# Nanobody variants against the Sulfurisphaera tokodaii THUMP domain

The target was the THUMP domain of a probable tRNA sulfurtransferase from Sulfurisphaera tokodaii. The site lay on its β-strands and the adjoining loops, with helical residues alongside.

Target sequence: KGDFSKLSKVFGIASFSPADVISFSKLQDIVDFVKNKYAEKVKGKKFAIRVRRVGKHNFTSLDAAKVIGSSLYPYSSGVDLENPEIEIHVDIRQDYAYVYDKV

Starting nanobody: EVQLVESGGGLVKPGGSLRLSCAASGRPLSTYVMAWFRQAPGKEREFVSAILKSGDTLYADSVKGRFTISRDNAKNSLYLQMNSLRAEDTAVYYCAAYEGPRSITSSGSVDYWGQGTLVTVSS

The predicted pose of the binder on its target:
């Protein structure tokens, strides 16, 4: 089910960014992509990571949220799970993921 | 290294169908994420469809419901079935392969390209 373009348009109704679709073989691949995309965007801001995960992996959604969050934390003003200034979403499937944000 | 050769392009009337093929040699297609891109005159090369190693498929919104990507690992070939063709589908269609983890929809992330096959949709 290739919903990349559809998801991008649907989420563009509110304040969501268009989704990037990435392939991965291990969690670090996702972490590297998210860090590269968001390190500048989180400067001076409180942020939160939201992970959804479907598929069979050697990590949990919580594992992913922790590792991704740790990679961005040094660039940011910190984490705020209730009222983030930028909310980064990572929807993980078996071997690809959607990455987008809400401001 | 993999070599990719597209075929099946041609002239077709609006509403018609074509099936594109991409024959691969050198390496098995199953080791790559495979995709189709297209480039209309005066425009940038744009994503059309991808098939993941898992077999999951992705489609650009403009082609979803009309195009179907598939692969045949035994024939080492990638296919794009294009139905209900429109004038805006006119473009050179390219087979693409990604070697490692990358943004799937970005042409800049592609590691291997074919030479392209022209599809013209015209009355």
């Amino acid at each position: 089910k290739g919903d990349f373009s559809k998801l991008s348009k649907v989420f563009g109704i509110a304040s969501f960014s268009p989704a990037d679709v990435i392939s991965f073989s291990k969690l670090q691949d996702i972490v590297d992509f998210v860090k590269n995309k968001y390190a500048e965007k989180v400067k001076g801001k409180k942020f939160a990571i939201r992970v959804r995960r479907v598929g069979k992996h050697n990590f949990t959604s919580l594992d992913a949220a922790k590792v991704i969050g740790s990679s961005l934390y040094p660039y940011s003003s910190g984490v705020d799970l209730e009222n983030p200034e930028i909310e980064i979403h990572v929807d993980i499937r078996q071997d690809y993921a959607y990455v987008y944000d809400k401001v | 290294e993999v070599q990719l050769v597209e075929s099946g392009g041609g002239l077709v009337k609006p509403g018609g169908s074509l099936r594109l093929s991409c024959a691969a040699s050198g390496r098995p297609l199953s080791t790559y994420v495979m995709a189709w891109f297209r480039q209309a005159p005066g425009k940038e090369r744009e994503f059309v469809s991808a098939i993941l190693k898992s077999g999951d498929t992705l489609y650009a919104d403009s082609v979803k419901g009309r195009f179907t990507i598939s692969r045949d690992n035994a024939k080492n070939s990638l296919y794009l079935q294009m139905n209900s063709l429109r004038a805006e589908d006119t473009a050179v269609y390219y087979c693409a392969a990604y070697e490692g983890p990358r943004s799937i929809t970005s042409s800049g992330s592609v590691d291997y390209w074919g030479q392209g096959t022209l599809v013209t949709v015209s009355s």

All structures and effects described here were computed, and none was measured. Numbering is sequential along each chain and follows no antibody scheme.

In the starting model, the binder's CDR2 met target Asp95 and Tyr96 through Leu52, Ser54, Asp56 and Leu58. In CDR3, Arg102 and Ile104 paired their backbones with the target strand running from Val21 to Ser23, while Pro101 rested against target Phe24 and Asp29. Framework Asp61 formed a salt bridge with target Lys9.

1. T105R was predicted to bind more tightly than the start and became the current lead. Thr105 in CDR3 had only grazed target Val21, whereas arginine packed against it. The long aliphatic stem of arginine probably covered a nonpolar surface that threonine could hardly reach.

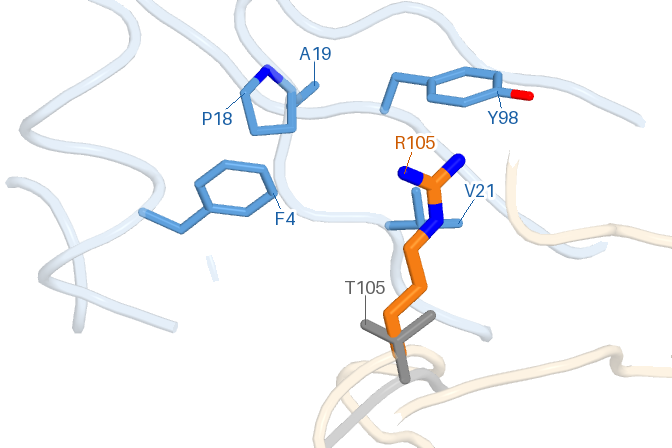
T105R near target Ala19, Val21 and Tyr98, with the old side chain gray, the new one orange and target residues blue. In every panel, a dashed line is a polar contact in that particular model; the text follows the consensus of the predictions, so the two can differ.

2. S54R made predicted binding far weaker than that of the current lead. Ser54 in CDR2 had hydrogen-bonded to target Asp95 through both backbone and side chain, and the arginine variant could not be placed reliably. A positive charge might seem suited to an aspartate, but the compact geometry of serine appeared to matter more.

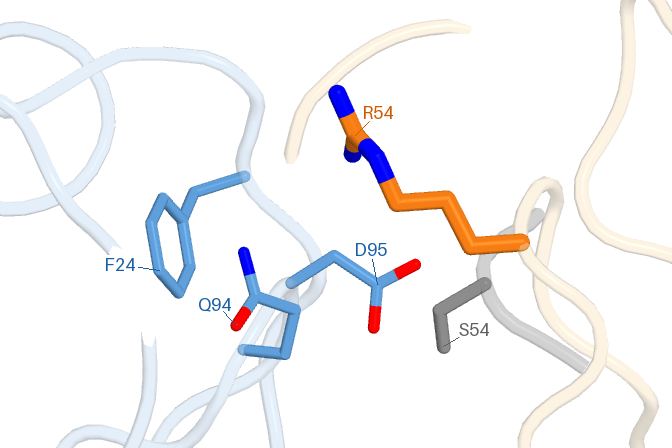
S54R beside target Phe24, Gln94 and Asp95.

3. S54Y was predicted to bind far more weakly, with no dependable model of the complex. Tyrosine kept a hydroxyl but carried it at the end of a large ring, probably too far out to reproduce the bonding of serine to target Asp95.

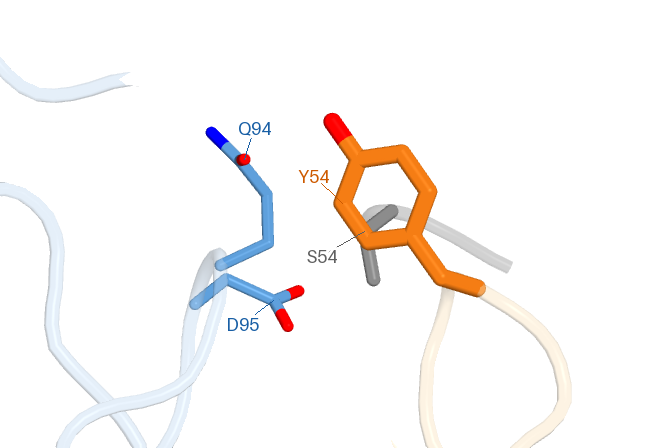
S54Y with target Gln94 and Asp95.

4. With L52I, predicted binding was far weaker. Leu52 in CDR2 had lain against target Asp95 and Tyr96, and the swap left the binding mode uncertain. Isoleucine is equally large and nonpolar but branches closer to the backbone, which suggested that this position depended on shape.

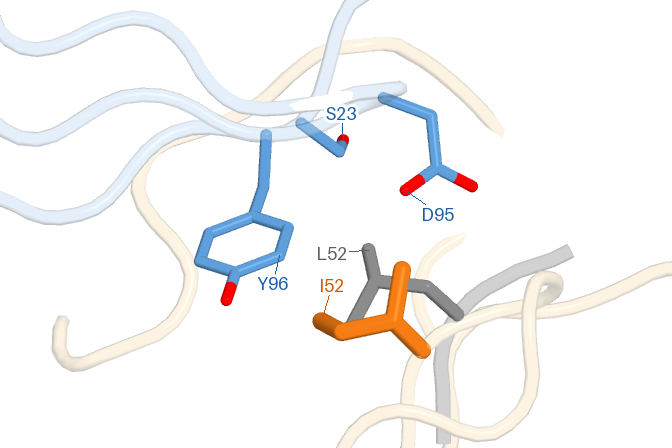
L52I alongside target Ser23, Asp95 and Tyr96.

5. S54H gave far weaker predicted binding and no trustworthy placement. Histidine can form hydrogen bonds, but like arginine and tyrosine it is much larger than serine. Together, the three swaps pointed to limited room beside target Asp95.

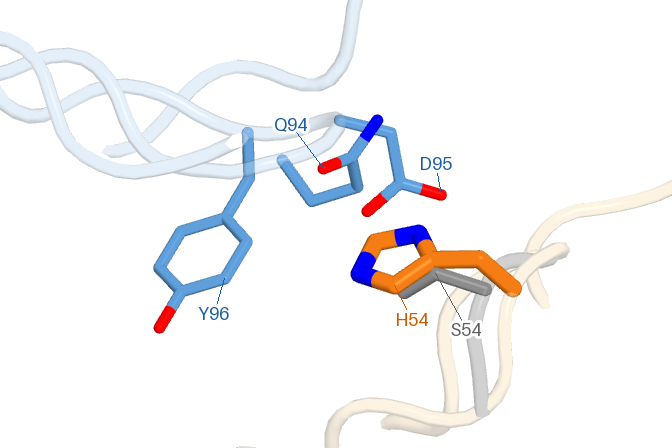
S54H near target Gln94, Asp95 and Tyr96.

6. R102Y+R105T was predicted to bind far more weakly. In the current lead, Arg102 had bonded through its backbone to target Ser23, and Arg105 had covered target Val21. The variant removed two positive charges from CDR3, and its contacts could not be established. Undoing the earlier gain at position 105 probably contributed, but the share of each swap was unresolved.

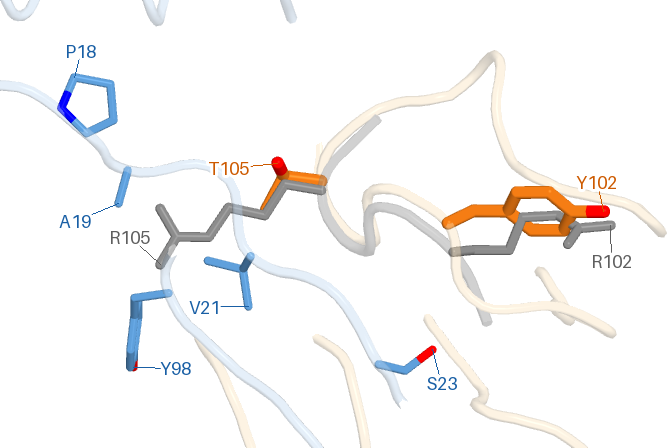
R102Y+R105T with target Ala19, Val21, Ser23 and Tyr98.

7. After I104T, predicted binding was far weaker and the docking was uncertain. Ile104 in CDR3 had shared a backbone hydrogen bond with target Val21 and nestled against Val21, Ile22 and Ser23. Threonine kept the branching but was shorter and more polar, so it presumably filled that space poorly.

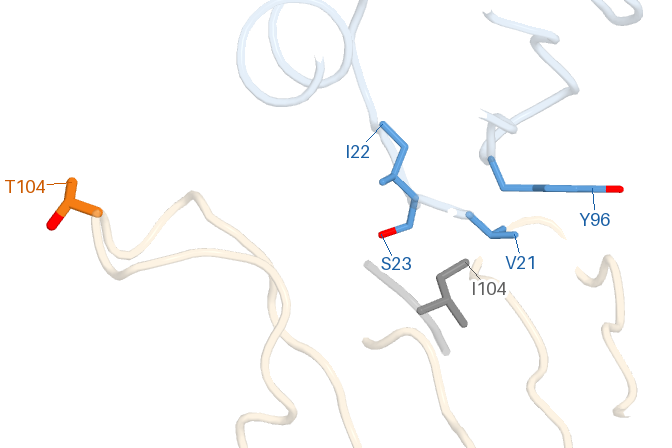
I104T beside target Val21, Ile22, Ser23 and Tyr96.

8. V33N was predicted to bind far more weakly and yielded no reliable complex. Val33 in CDR1 had only brushed target Ser23, so direct contact did not explain the size of the loss. The valine may have supported the neighboring binding loops in a way that polar asparagine could not.

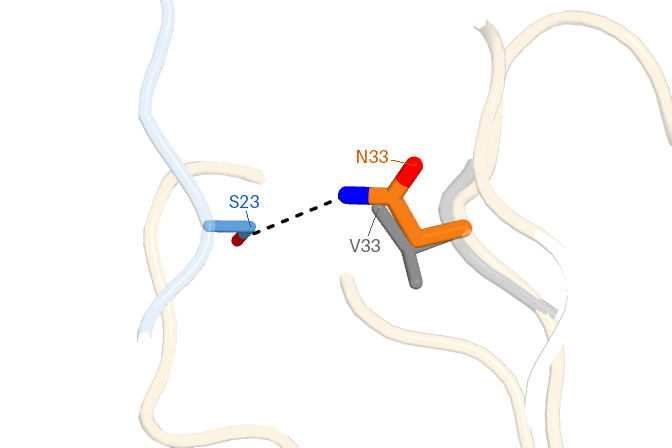
V33N and target Ser23.

9. For L52A+I104T, predicted binding was far weaker, with no settled position on the target. The swaps shortened two nonpolar side chains, one facing target Asp95 and Tyr96 and the other facing the Val21 strand. Because I104T alone had already caused a large loss, the variant said little about alanine at position 52.

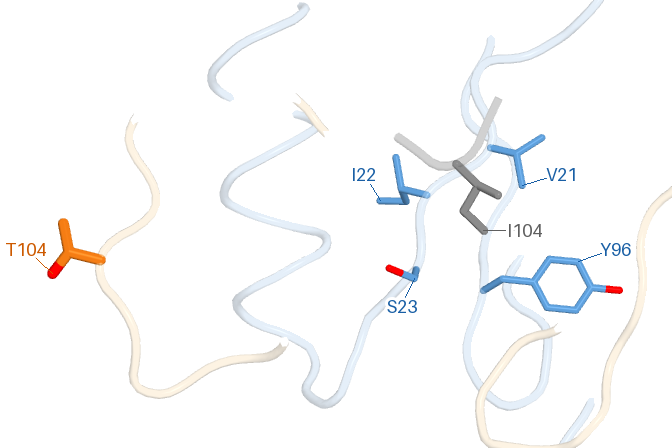
The I104T swap of this pair, with target Val21, Ile22, Ser23 and Tyr96.

10. D56T was predicted to bind more weakly. Asp56 in CDR2 had sat close to the like charge of target Asp95, and threonine removed that apparent repulsion while still touching target Tyr96. Binder Ser103 also gained a hydrogen bond to target Asp20 and packing against Asp20 and Phe33. However, backbone hydrogen bonds were lost from binder Ser54 to target Asp95 and from binder Arg102 to target Ser23. The interface seemed to have shifted at a net cost.

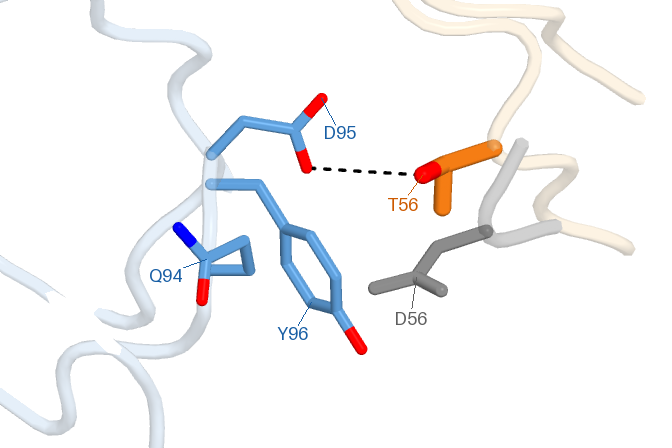
D56T next to target Gln94, Asp95 and Tyr96.

11. R102I led to weaker predicted binding. Isoleucine kept both backbone hydrogen bonds with target Ser23, and binder Gly100 added another to the same residue, so the contacts did not account for the decline. The charge or flexibility of arginine may have helped indirectly.

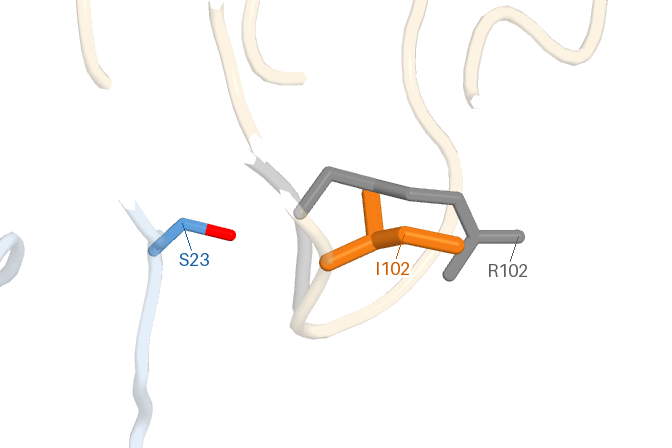
R102I with target Ser23.

12. S103N+S107A was predicted to bind more tightly, and both CDR3 swaps joined T105R in the current lead. Ser103 had made only glancing contact with target Asp20, Val21, Ile22 and Phe33. Asn103 packed against Asp20 and hydrogen-bonded to it, as suits a longer side chain whose amide can donate to a carboxylate. Position 107 had no lasting target contact before or after. Asn103 was therefore the more visible explanation, although neither swap was tried alone.

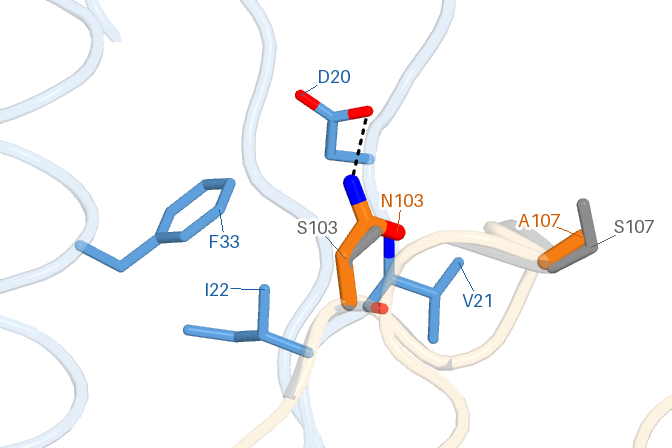
S103N+S107A near target Asp20, Val21, Ile22 and Phe33.

13. With R102W, predicted binding was weaker than that of the current lead. The backbone pairing with target Ser23 survived, but the second hydrogen bond to that residue disappeared. That loss could be only part of the reason arginine was preferred, since isoleucine had kept both bonds and also fallen short. Both swaps replaced a flexible, charged side chain with a hydrophobic one.

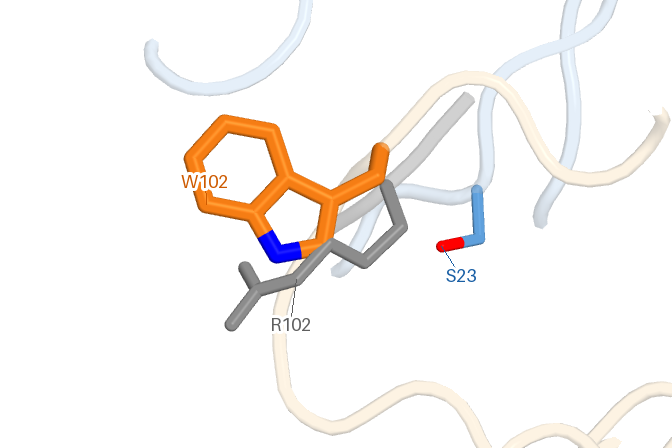
R102W beside target Ser23.

14. L52K+P101T made predicted binding far weaker and left the arrangement of the complex in doubt. Lysine put a charge where Leu52 had met target Asp95 and Tyr96, while threonine replaced the rigid CDR3 proline that had rested on target Asp29. Poorer packing or a looser loop could have been responsible, and the pair did not distinguish them.

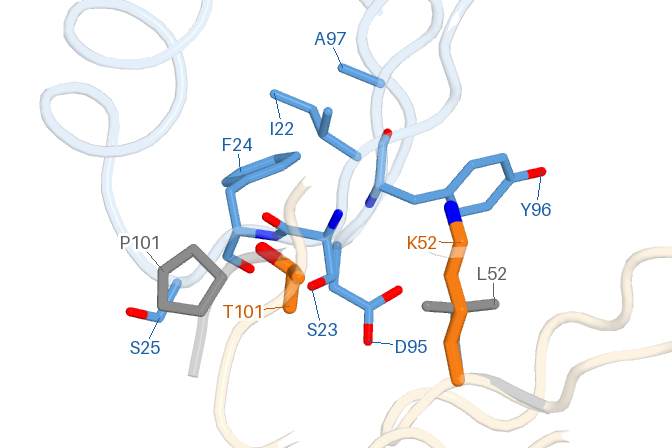
L52K+P101T with target Ser23, Phe24, Asp95 and Tyr96.

15. Y98F gave stronger predicted binding and was carried into the current lead. Neither tyrosine nor phenylalanine at this binder CDR3 position touched the target consistently, and binder Ile104 lost its packing against target Ile22 and Ser23. The contacts thus offered no explanation, though removing the hydroxyl may have let the loop settle differently.

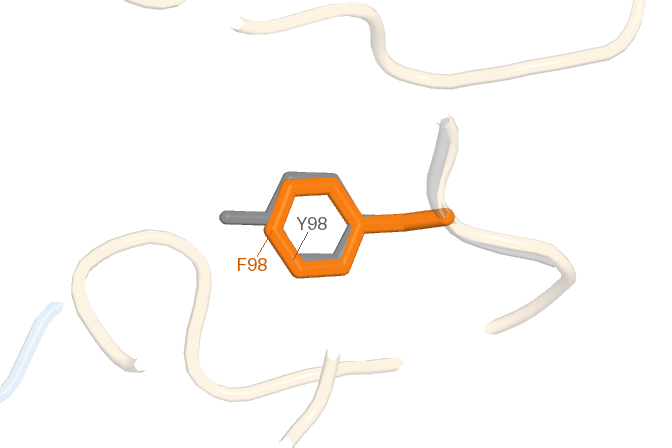
Y98F in the binder, with no target residue close enough to be drawn.

16. I104K was predicted to bind far more weakly, and no credible placement emerged. Ile104 had still held target Val21 through a backbone hydrogen bond and packing. As with threonine, the likely problem was a polar group, this time charged, at a position suited to a hydrophobic one.

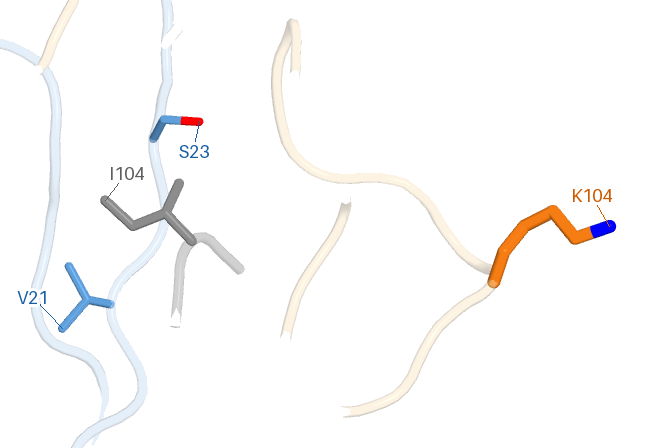
I104K near target Val21 and Ser23.

17. After D56V, predicted binding was far weaker. Valine removed the like charge near target Asp95 and kept contact with Tyr96, but the current lead's backbone hydrogen bond from binder Lys53 to target Asp95 was lost. Threonine and valine both branch next to the backbone and both cost CDR2 a hydrogen bond, suggesting that aspartate better maintained the shape of the loop.

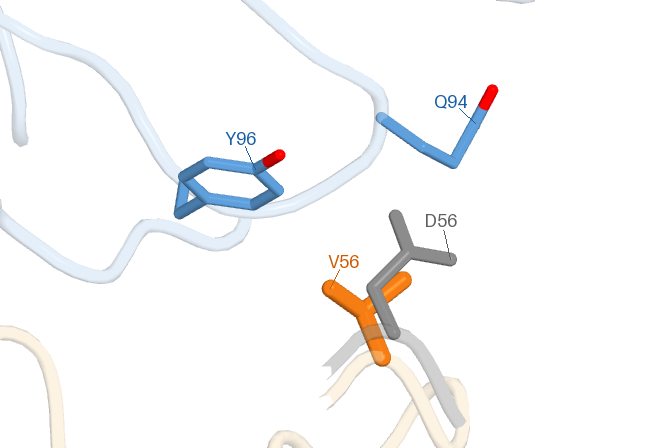
D56V alongside target Gln94 and Tyr96.

The best design overall was variant 15, carrying Y98F+S103N+T105R+S107A. It was predicted to bind far more tightly than the start, and its interface was modelled with confidence.

Final nanobody: EVQLVESGGGLVKPGGSLRLSCAASGRPLSTYVMAWFRQAPGKEREFVSAILKSGDTLYADSVKGRFTISRDNAKNSLYLQMNSLRAEDTAVYYCAAFEGPRNIRSAGSVDYWGQGTLVTVSS

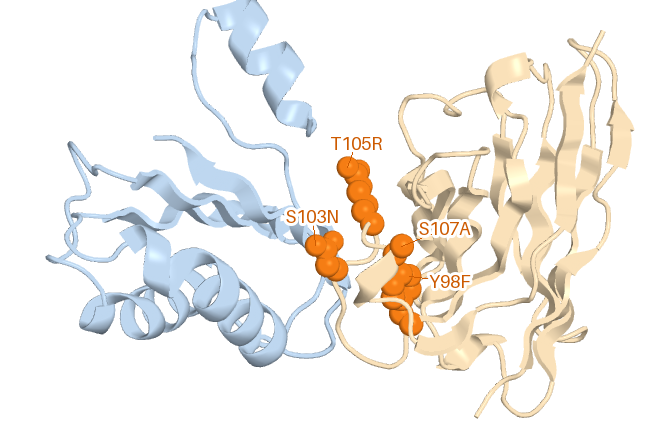
The whole final complex, with the target pale blue, the binder pale orange and side chains that differ from the start as orange spheres.

The predictions favored a binder that held two patches of this target. At target Asp95 and Tyr96, they favored a CDR2 with leucine at 52, a small hydrogen-bonding serine at 54 and aspartate at 56, despite its charge. The Lys53 backbone and Leu58 completed that patch, although neither position was varied.

Along target Asp20 to Ser23, they favored CDR3 backbone pairing through Arg102 and a hydrophobic Ile104, with the long Arg105 side chain against target Val21 and Pro101 against nearby target Asp29. Asn103 supplied a hydrogen bond to target Asp20, though its benefit was seen only together with Ala107. Within the binder, the less polar Val33 and Phe98 were preferred despite little or no target contact.

The swaps to avoid, on these predictions, were bulky residues at 54, branching near the backbone at 52 or 56, hydrophobic replacements at 102, and polar or charged side chains at 104.